The starting design is a 94-residue helical minibinder that sits against the strands and loops of ribosomal protein L25 from Cyanophyceae, part of the 50S subunit. All structures and binding outcomes here are computed predictions, and none comes from an assay.

Target sequence: MSLSIECKKRPENVKGNALRREGLIPATLYGHNGTESMQLMVDQKETALMLREVTVDETVIDVNIPDLSWNGKAVVKEIQAHPWKRNLIHLSFCYVKPEA

Starting binder: NHEIERGIRRAKEAKEKAKKVRTSREFQEWYREFSDLAEMLYNVNPELLLKLWNPVQEAIDAQYLSKKEKVELIKKAGVEFLEGFIEFYEKLRQ

Predicted starting complex, target first:
Amino acid sequence: MSLSIECKKRPENVKGNALRREGLIPATLYGHNGTESMQLMVDQKETALMLREVTVDETVIDVNIPDLSWNGKAVVKEIQAHPWKRNLIHLSFCYVKPEA
Amino acid sequence: NHEIERGIRRAKEAKEKAKKVRTSREFQEWYREFSDLAEMLYNVNPELLLKLWNPVQEAIDAQYLSKKEKVELIKKAGVEFLEGFIEFYEKLRQ
Repeated sequence: MSLSIECKKRPENVKGNALRREGLIPATLYGHNGTESMQLMVDQKETALMLREVTVDETVIDVNIPDLSWNGKAVVKEIQAHPWKRNLIHLSFCYVKPEA
Repeated sequence: NHEIERGIRRAKEAKEKAKKVRTSREFQEWYREFSDLAEMLYNVNPELLLKLWNPVQEAIDAQYLSKKEKVELIKKAGVEFLEGFIEFYEKLRQ
């Protein structure tokens, strides 16, 4: 059974701290098309729960981005948490090609 | 003084380790070590900590960069943080 997460397109003119105050975390997905990256945001609470079941660089998850009509498989590559507040600041996802 | 010397040594080691980070696991380990030092500075001089942290936060939040560019930007900001950390602790040693 695969884990999944719904992402939204990150607004261009909203600072990361403003997103985090609203319960959202900036996220980046790469590896789907050369050096391009998708600027995303995810729900803080949902993401924290999902990460309990994730091994970085190993667990394949389903990423759904309705705003971009995009679905694909990815792994979590990096997680930044605040050094003394411990809340999530940012996530990086890396695309995983579909398998046969 | 012993704790000050250990902090300086750890910060210098973290600066050098940033140059060797290549994988996501190495980056996560470096970030954890960096974060421990940031917390240490917060407990000693929170005003300086916040000043040094702001560029790191901006690097983490940077948009429209390739993965490689993003990692390098974060490492660069982290190294600058560590330089400020070392400078502060060396003055404490005196």

The binder's helix 2 runs along the target from Lys77 to Arg86. Helix 3 helps it surround target Trp84, then reaches His90 and Arg20. The following loop meets target Arg10 and Gln39, and helix 4 touches Tyr30, Glu78 and His90. Each mutant is compared with the current lead, initially this design.

## Y31F/I60Q

Is Y31F/I60Q predicted to bind more tightly than the starting design? No, far less tightly. In the starting binder, Tyr31 and Ile60 both rest on target Gln80; Tyr31 also hydrogen-bonds to the Ala81 backbone, and Ile60 touches His90. The mutant cannot be placed reliably, so we can only suspect the lost hydroxyl, the polar replacement for isoleucine, or both.

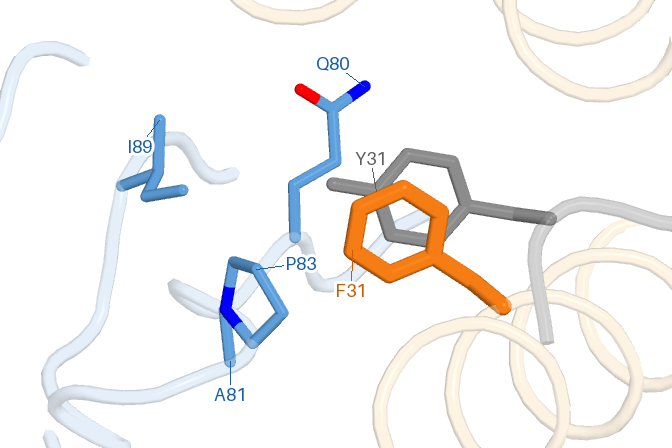
Y31F beside target Gln80 and Ala81, with the old side chain gray, the new one orange and target residues blue. These views use one predicted model apiece and draw its polar contacts as dashes; the discussion ignores those that don't recur across predictions.

## K67H

Does K67H bind more tightly or more loosely in the prediction? Far more tightly, and it becomes the current lead. On helix 4, Lys67 lies against target Tyr30 and forms a salt bridge with Glu78. Histidine packs against and hydrogen-bonds to both. Its compact polar ring seems to suit this site, even though the binder's loop gives up contacts with target Ser37 and Gln39.

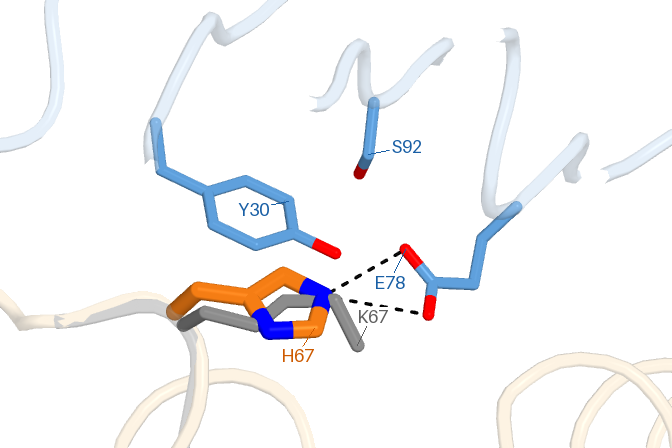
K67H with target Tyr30, Glu78 and Ser92.

## Q28I/Q63S

Is Q28I/Q63S a better predicted binder than the current lead? No, a much poorer one. On helix 2, Ile28 meets target Val56 but cannot make glutamine's hydrogen bond to the Ile79 backbone. In the loop, the shorter Ser63 keeps target Gln39 but loses Arg10. Hydrogen bonds also shift elsewhere, and neither replacement can be blamed alone.

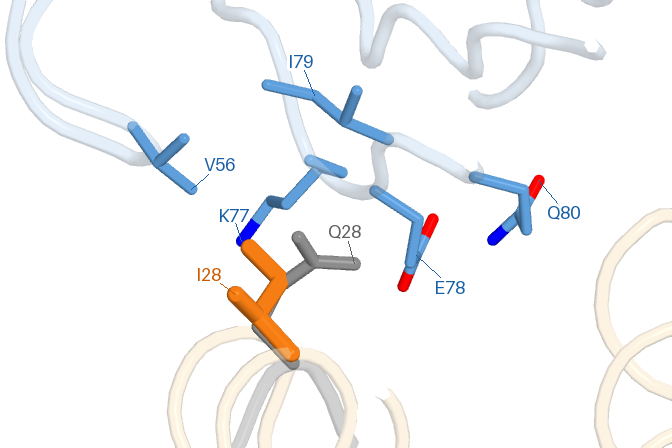
Q28I with target Val56, Glu78 and Ile79.

## D61Y/Q63E

Does D61Y/Q63E raise predicted binding? It doesn't; it lowers it sharply. Binder Asp61, ending helix 3, pairs with target Arg20 and makes a backbone hydrogen bond to Arg10, while Gln63 lies against Arg10 and Gln39. No trustworthy arrangement emerges for the mutant. Trading a salt bridge for a bulky neutral ring is a plausible cause, though Glu63 may contribute.

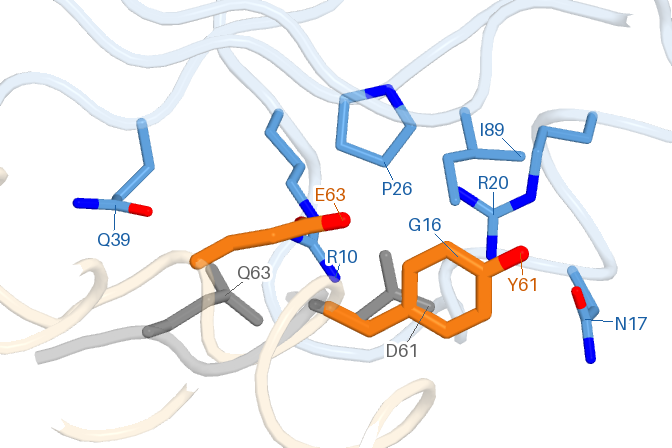
D61Y/Q63E laid onto the current lead's pose, near target Arg10, Arg20 and Gln39.

## Q28N/Y64G

Is Q28N/Y64G favorable for modelled binding? Yes, and both replacements are carried forward. The shorter Asn28 hydrogen-bonds to the target backbone at Lys77 as well as Ile79. In the binder's loop, Gly64 gives up tyrosine's packing and hydrogen bond with target Glu12 and only grazes Gln39. A better-fitting amide or a more flexible loop could explain the gain.

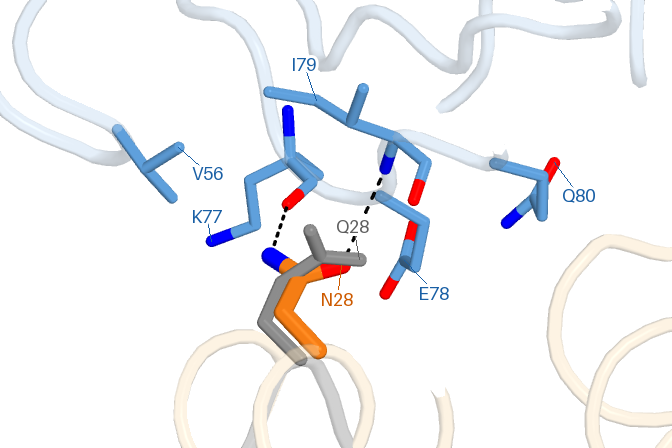
Q28N with target Lys77, Glu78 and Ile79.

## N28T

Is N28T expected to bind more tightly than the current lead? No, about as tightly, so Asn28 stays. Threonine loses both hydrogen bonds to the backbone and merely brushes target Lys77 and Glu78. Those bonds may be dispensable, or new contacts, such as binder Ile60 against target Ile89, may compensate.

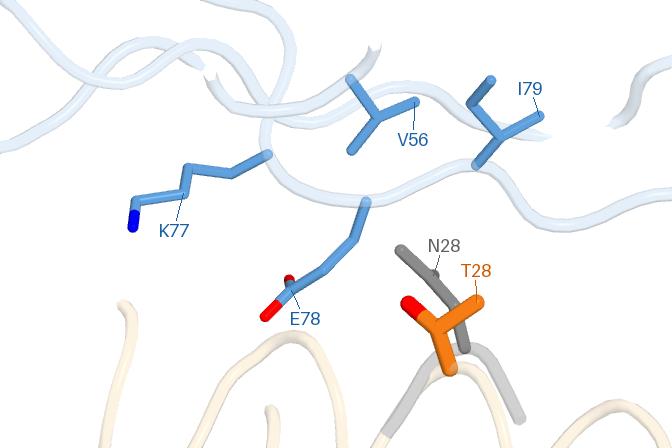
N28T with target Lys77, Glu78 and Ile79.

## L49A

Does L49A tighten or loosen predicted binding? It tightens it, and this mutant becomes the current lead. Position 49, on helix 3, touches target Trp84 as either leucine or alanine. With alanine, binder Trp53 gains packing and a hydrogen bond with target His82, which suggests that less bulk lets the helix settle better against this loop.

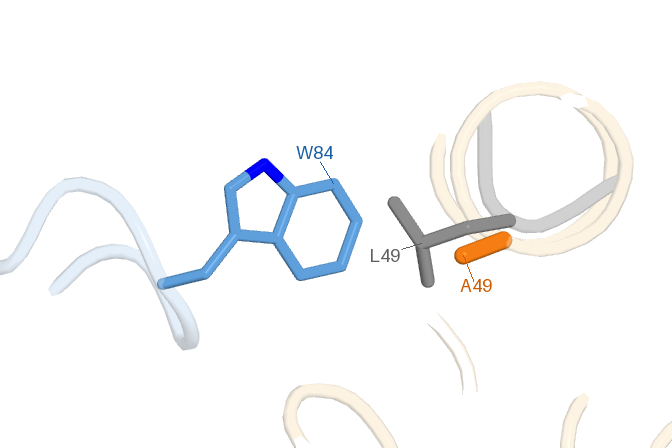
L49A with target Trp84.

## Y42R

Is Y42R modelled as the better binder? No, it is on par with the current lead, which stays. On helix 2, tyrosine and arginine both lean on target Trp84. Arginine's long chain and flat tip can apparently stand in for the ring.

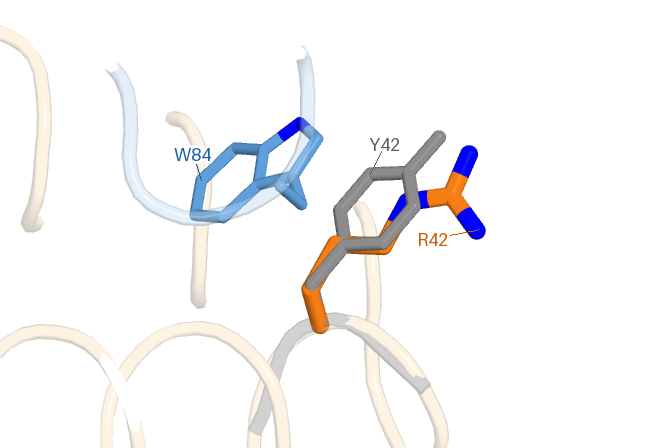
Y42R with target Trp84.

## Y31F/E39D

Does Y31F/E39D raise computed affinity? It doesn't; affinity is flat. On helix 2, Phe31 keeps target Gln80 but loses the bond to Ala81, and Asp39 keeps Trp84 but loses the salt bridge to Arg86. The packing that remains seems sufficient.

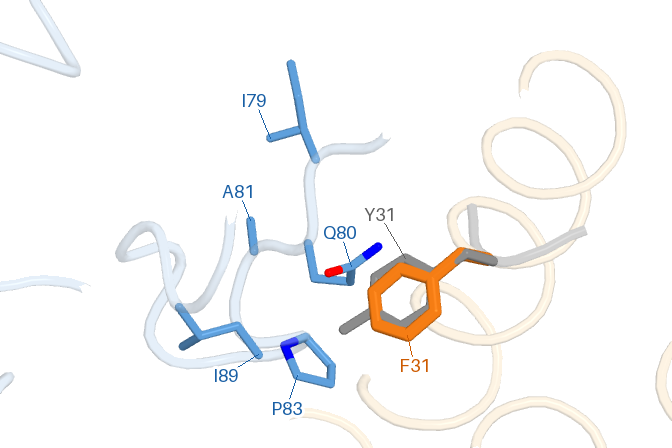
Y31F with target Gln80 and Ala81.

## E39V

Is E39V a favorable change for predicted binding? It is neutral. Valine gives up the charge pairing with target Arg86 while keeping Trp84 and adding Pro83. Either the extra nonpolar contact offsets the loss, or that salt bridge contributes little.

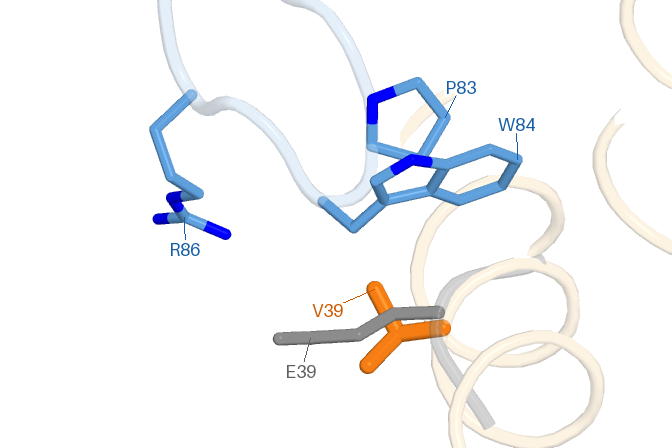
E39V with target Pro83, Trp84 and Arg86.

## Y31F

Is Y31F alone predicted to bind more tightly? No, about as tightly. The ring still rests on target Gln80, without the hydroxyl that bonds to Ala81. This points to I60Q as the likelier cause of the large loss with Y31F/I60Q, although that mutant has a different background.

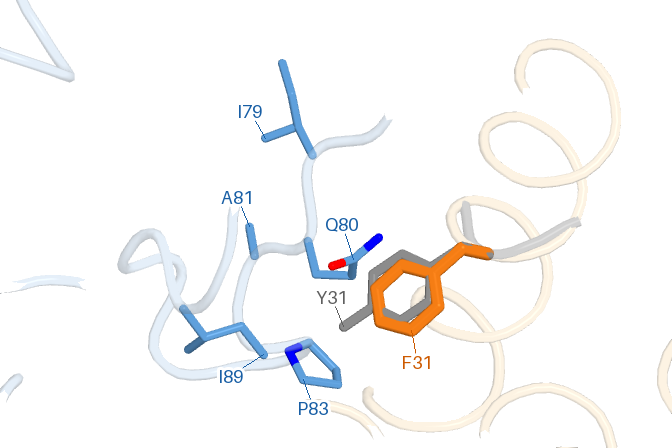
Y31F with target Ile79, Gln80 and Ala81.

## S35N/Q63Y

Should we expect S35N/Q63Y to bind more tightly or more loosely? Neither; it does about as well. On helix 2, Asn35 keeps serine's contact with target Pro83 and adds a hydrogen bond to the Ala81 backbone. Binder Tyr63 keeps glutamine's partners, bonds to the target's Arg10 backbone and reaches Glu12. The contacts do not explain why these additions bring no gain.

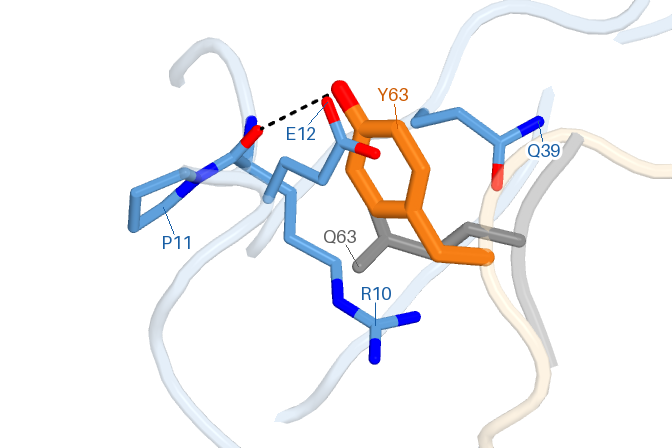
Q63Y with target Arg10, Glu12 and Gln39.

## Q63T

Does Q63T make a better predicted binder? No, it is level with the current lead. Threonine, like glutamine, lies against target Arg10 and Gln39, so a shorter side chain appears able to do the same job.

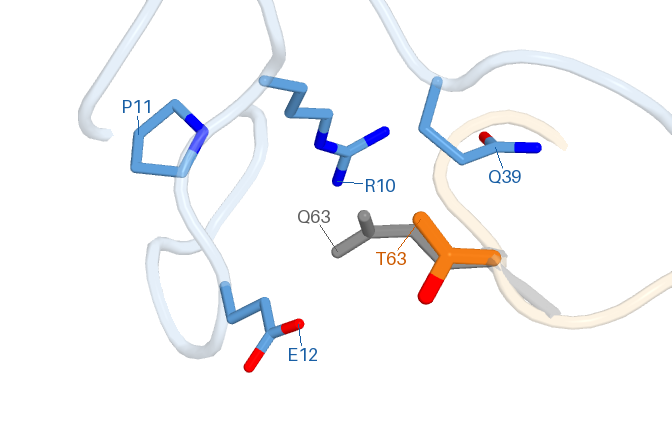
Q63T with target Arg10 and Gln39.

## K70H

Does K70H raise modelled binding? It doesn't; binding holds steady. On helix 4, Lys70 hydrogen-bonds to target His90 but sits near the similarly charged Arg10. Histidine avoids that encounter and simply rests against His90. Relieved repulsion and the lost bond may cancel.

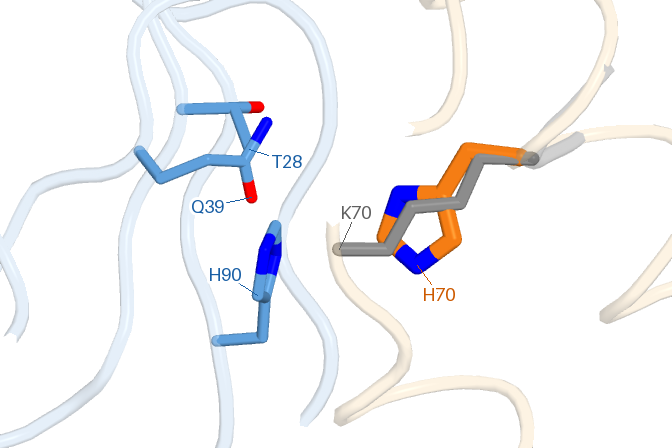
K70H with target Thr28, Gln39 and His90.

## E39Y

Is E39Y favorable for computed binding? It is neither favorable nor harmful. Tyrosine retains the contact with target Trp84 and forfeits the salt bridge to Arg86. An aromatic ring seems to offer no net advantage here.

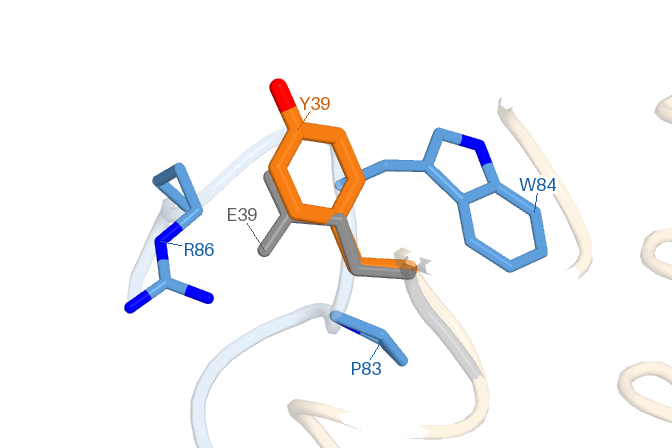
E39Y with target Trp84 and Arg86.

## Q57E

Is Q57E predicted to hold the target more tightly? No, about equally. On helix 3, Gln57 only skims target Asn17, Arg20, His82 and Ile89, whereas glutamate hydrogen-bonds to Asn17. That bond may be worth little more than the bonds to water it replaces.

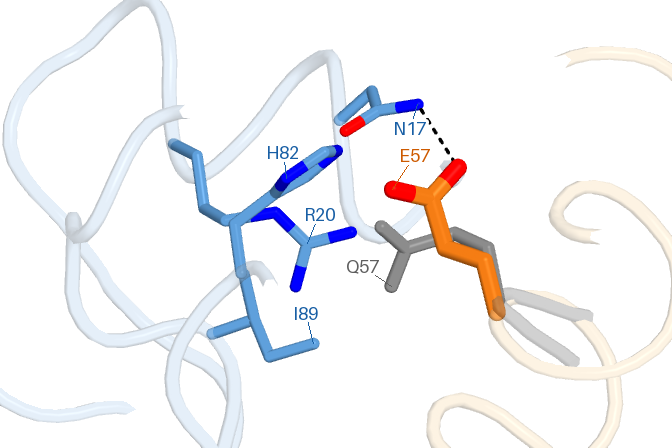
Q57E with target Asn17, Arg20 and His82.

## E39W

Is E39W the better binder in the prediction? No, it matches the current lead, which stays. Tryptophan touches target Trp84, as glutamate does, but cannot form the salt bridge with Arg86. Position 39 appears tolerant of both size and charge.

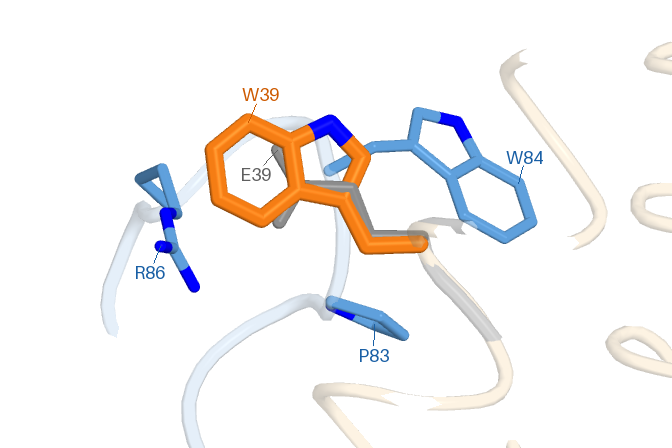
E39W with target Pro83, Trp84 and Arg86.

## What the target wants

The best design overall is Q28N/L49A/Y64G/K67H. It is predicted to bind far better than the start, with a confidently modelled interface.

Final binder: NHEIERGIRRAKEAKEKAKKVRTSREFNEWYREFSDLAEMLYNVNPELALKLWNPVQEAIDAQGLSHKEKVELIKKAGVEFLEGFIEFYEKLRQ

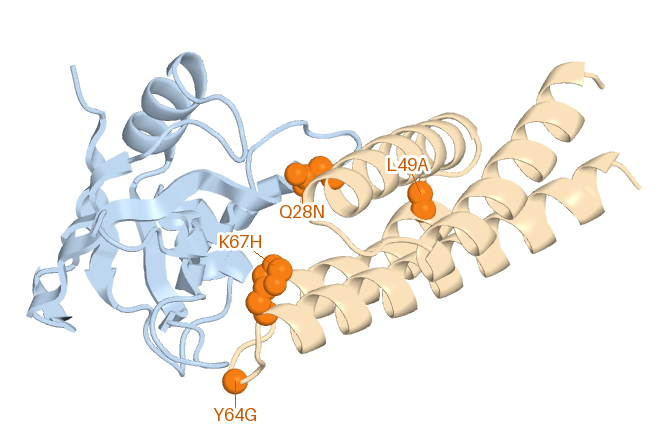
The final complex, with the target pale blue, the binder pale orange and side chains that differ from the start as orange spheres.

The predictions most clearly favor histidine at binder position 67, against target Tyr30 and Glu78, and a small alanine at 49, beside Trp84. They also favor Asn28 with Gly64, a pair whose contributions are not separated. A short polar side chain seems to suit position 28, since threonine serves as well.

Nonpolar packing appears to carry much of the remaining interface. Binder Ala38, Tyr42, Leu50 and Trp53 gather around the target loop from His82 to Trp84, while a ring at binder position 31 and Ile60 cover target Gln80. Binder Asp61 supplies a negative charge for target Arg20.

The predictions argue against Y31F/I60Q, Q28I/Q63S and D61Y/Q63E. By inference from those pairs, it is safer to keep position 60 hydrophobic, 61 acidic, 28 polar and 63 able to reach target Arg10. Binder positions 35, 39, 42, 57 and 70 tolerate the replacements tried, and an extra hydrogen bond alone is no assurance of tighter predicted binding.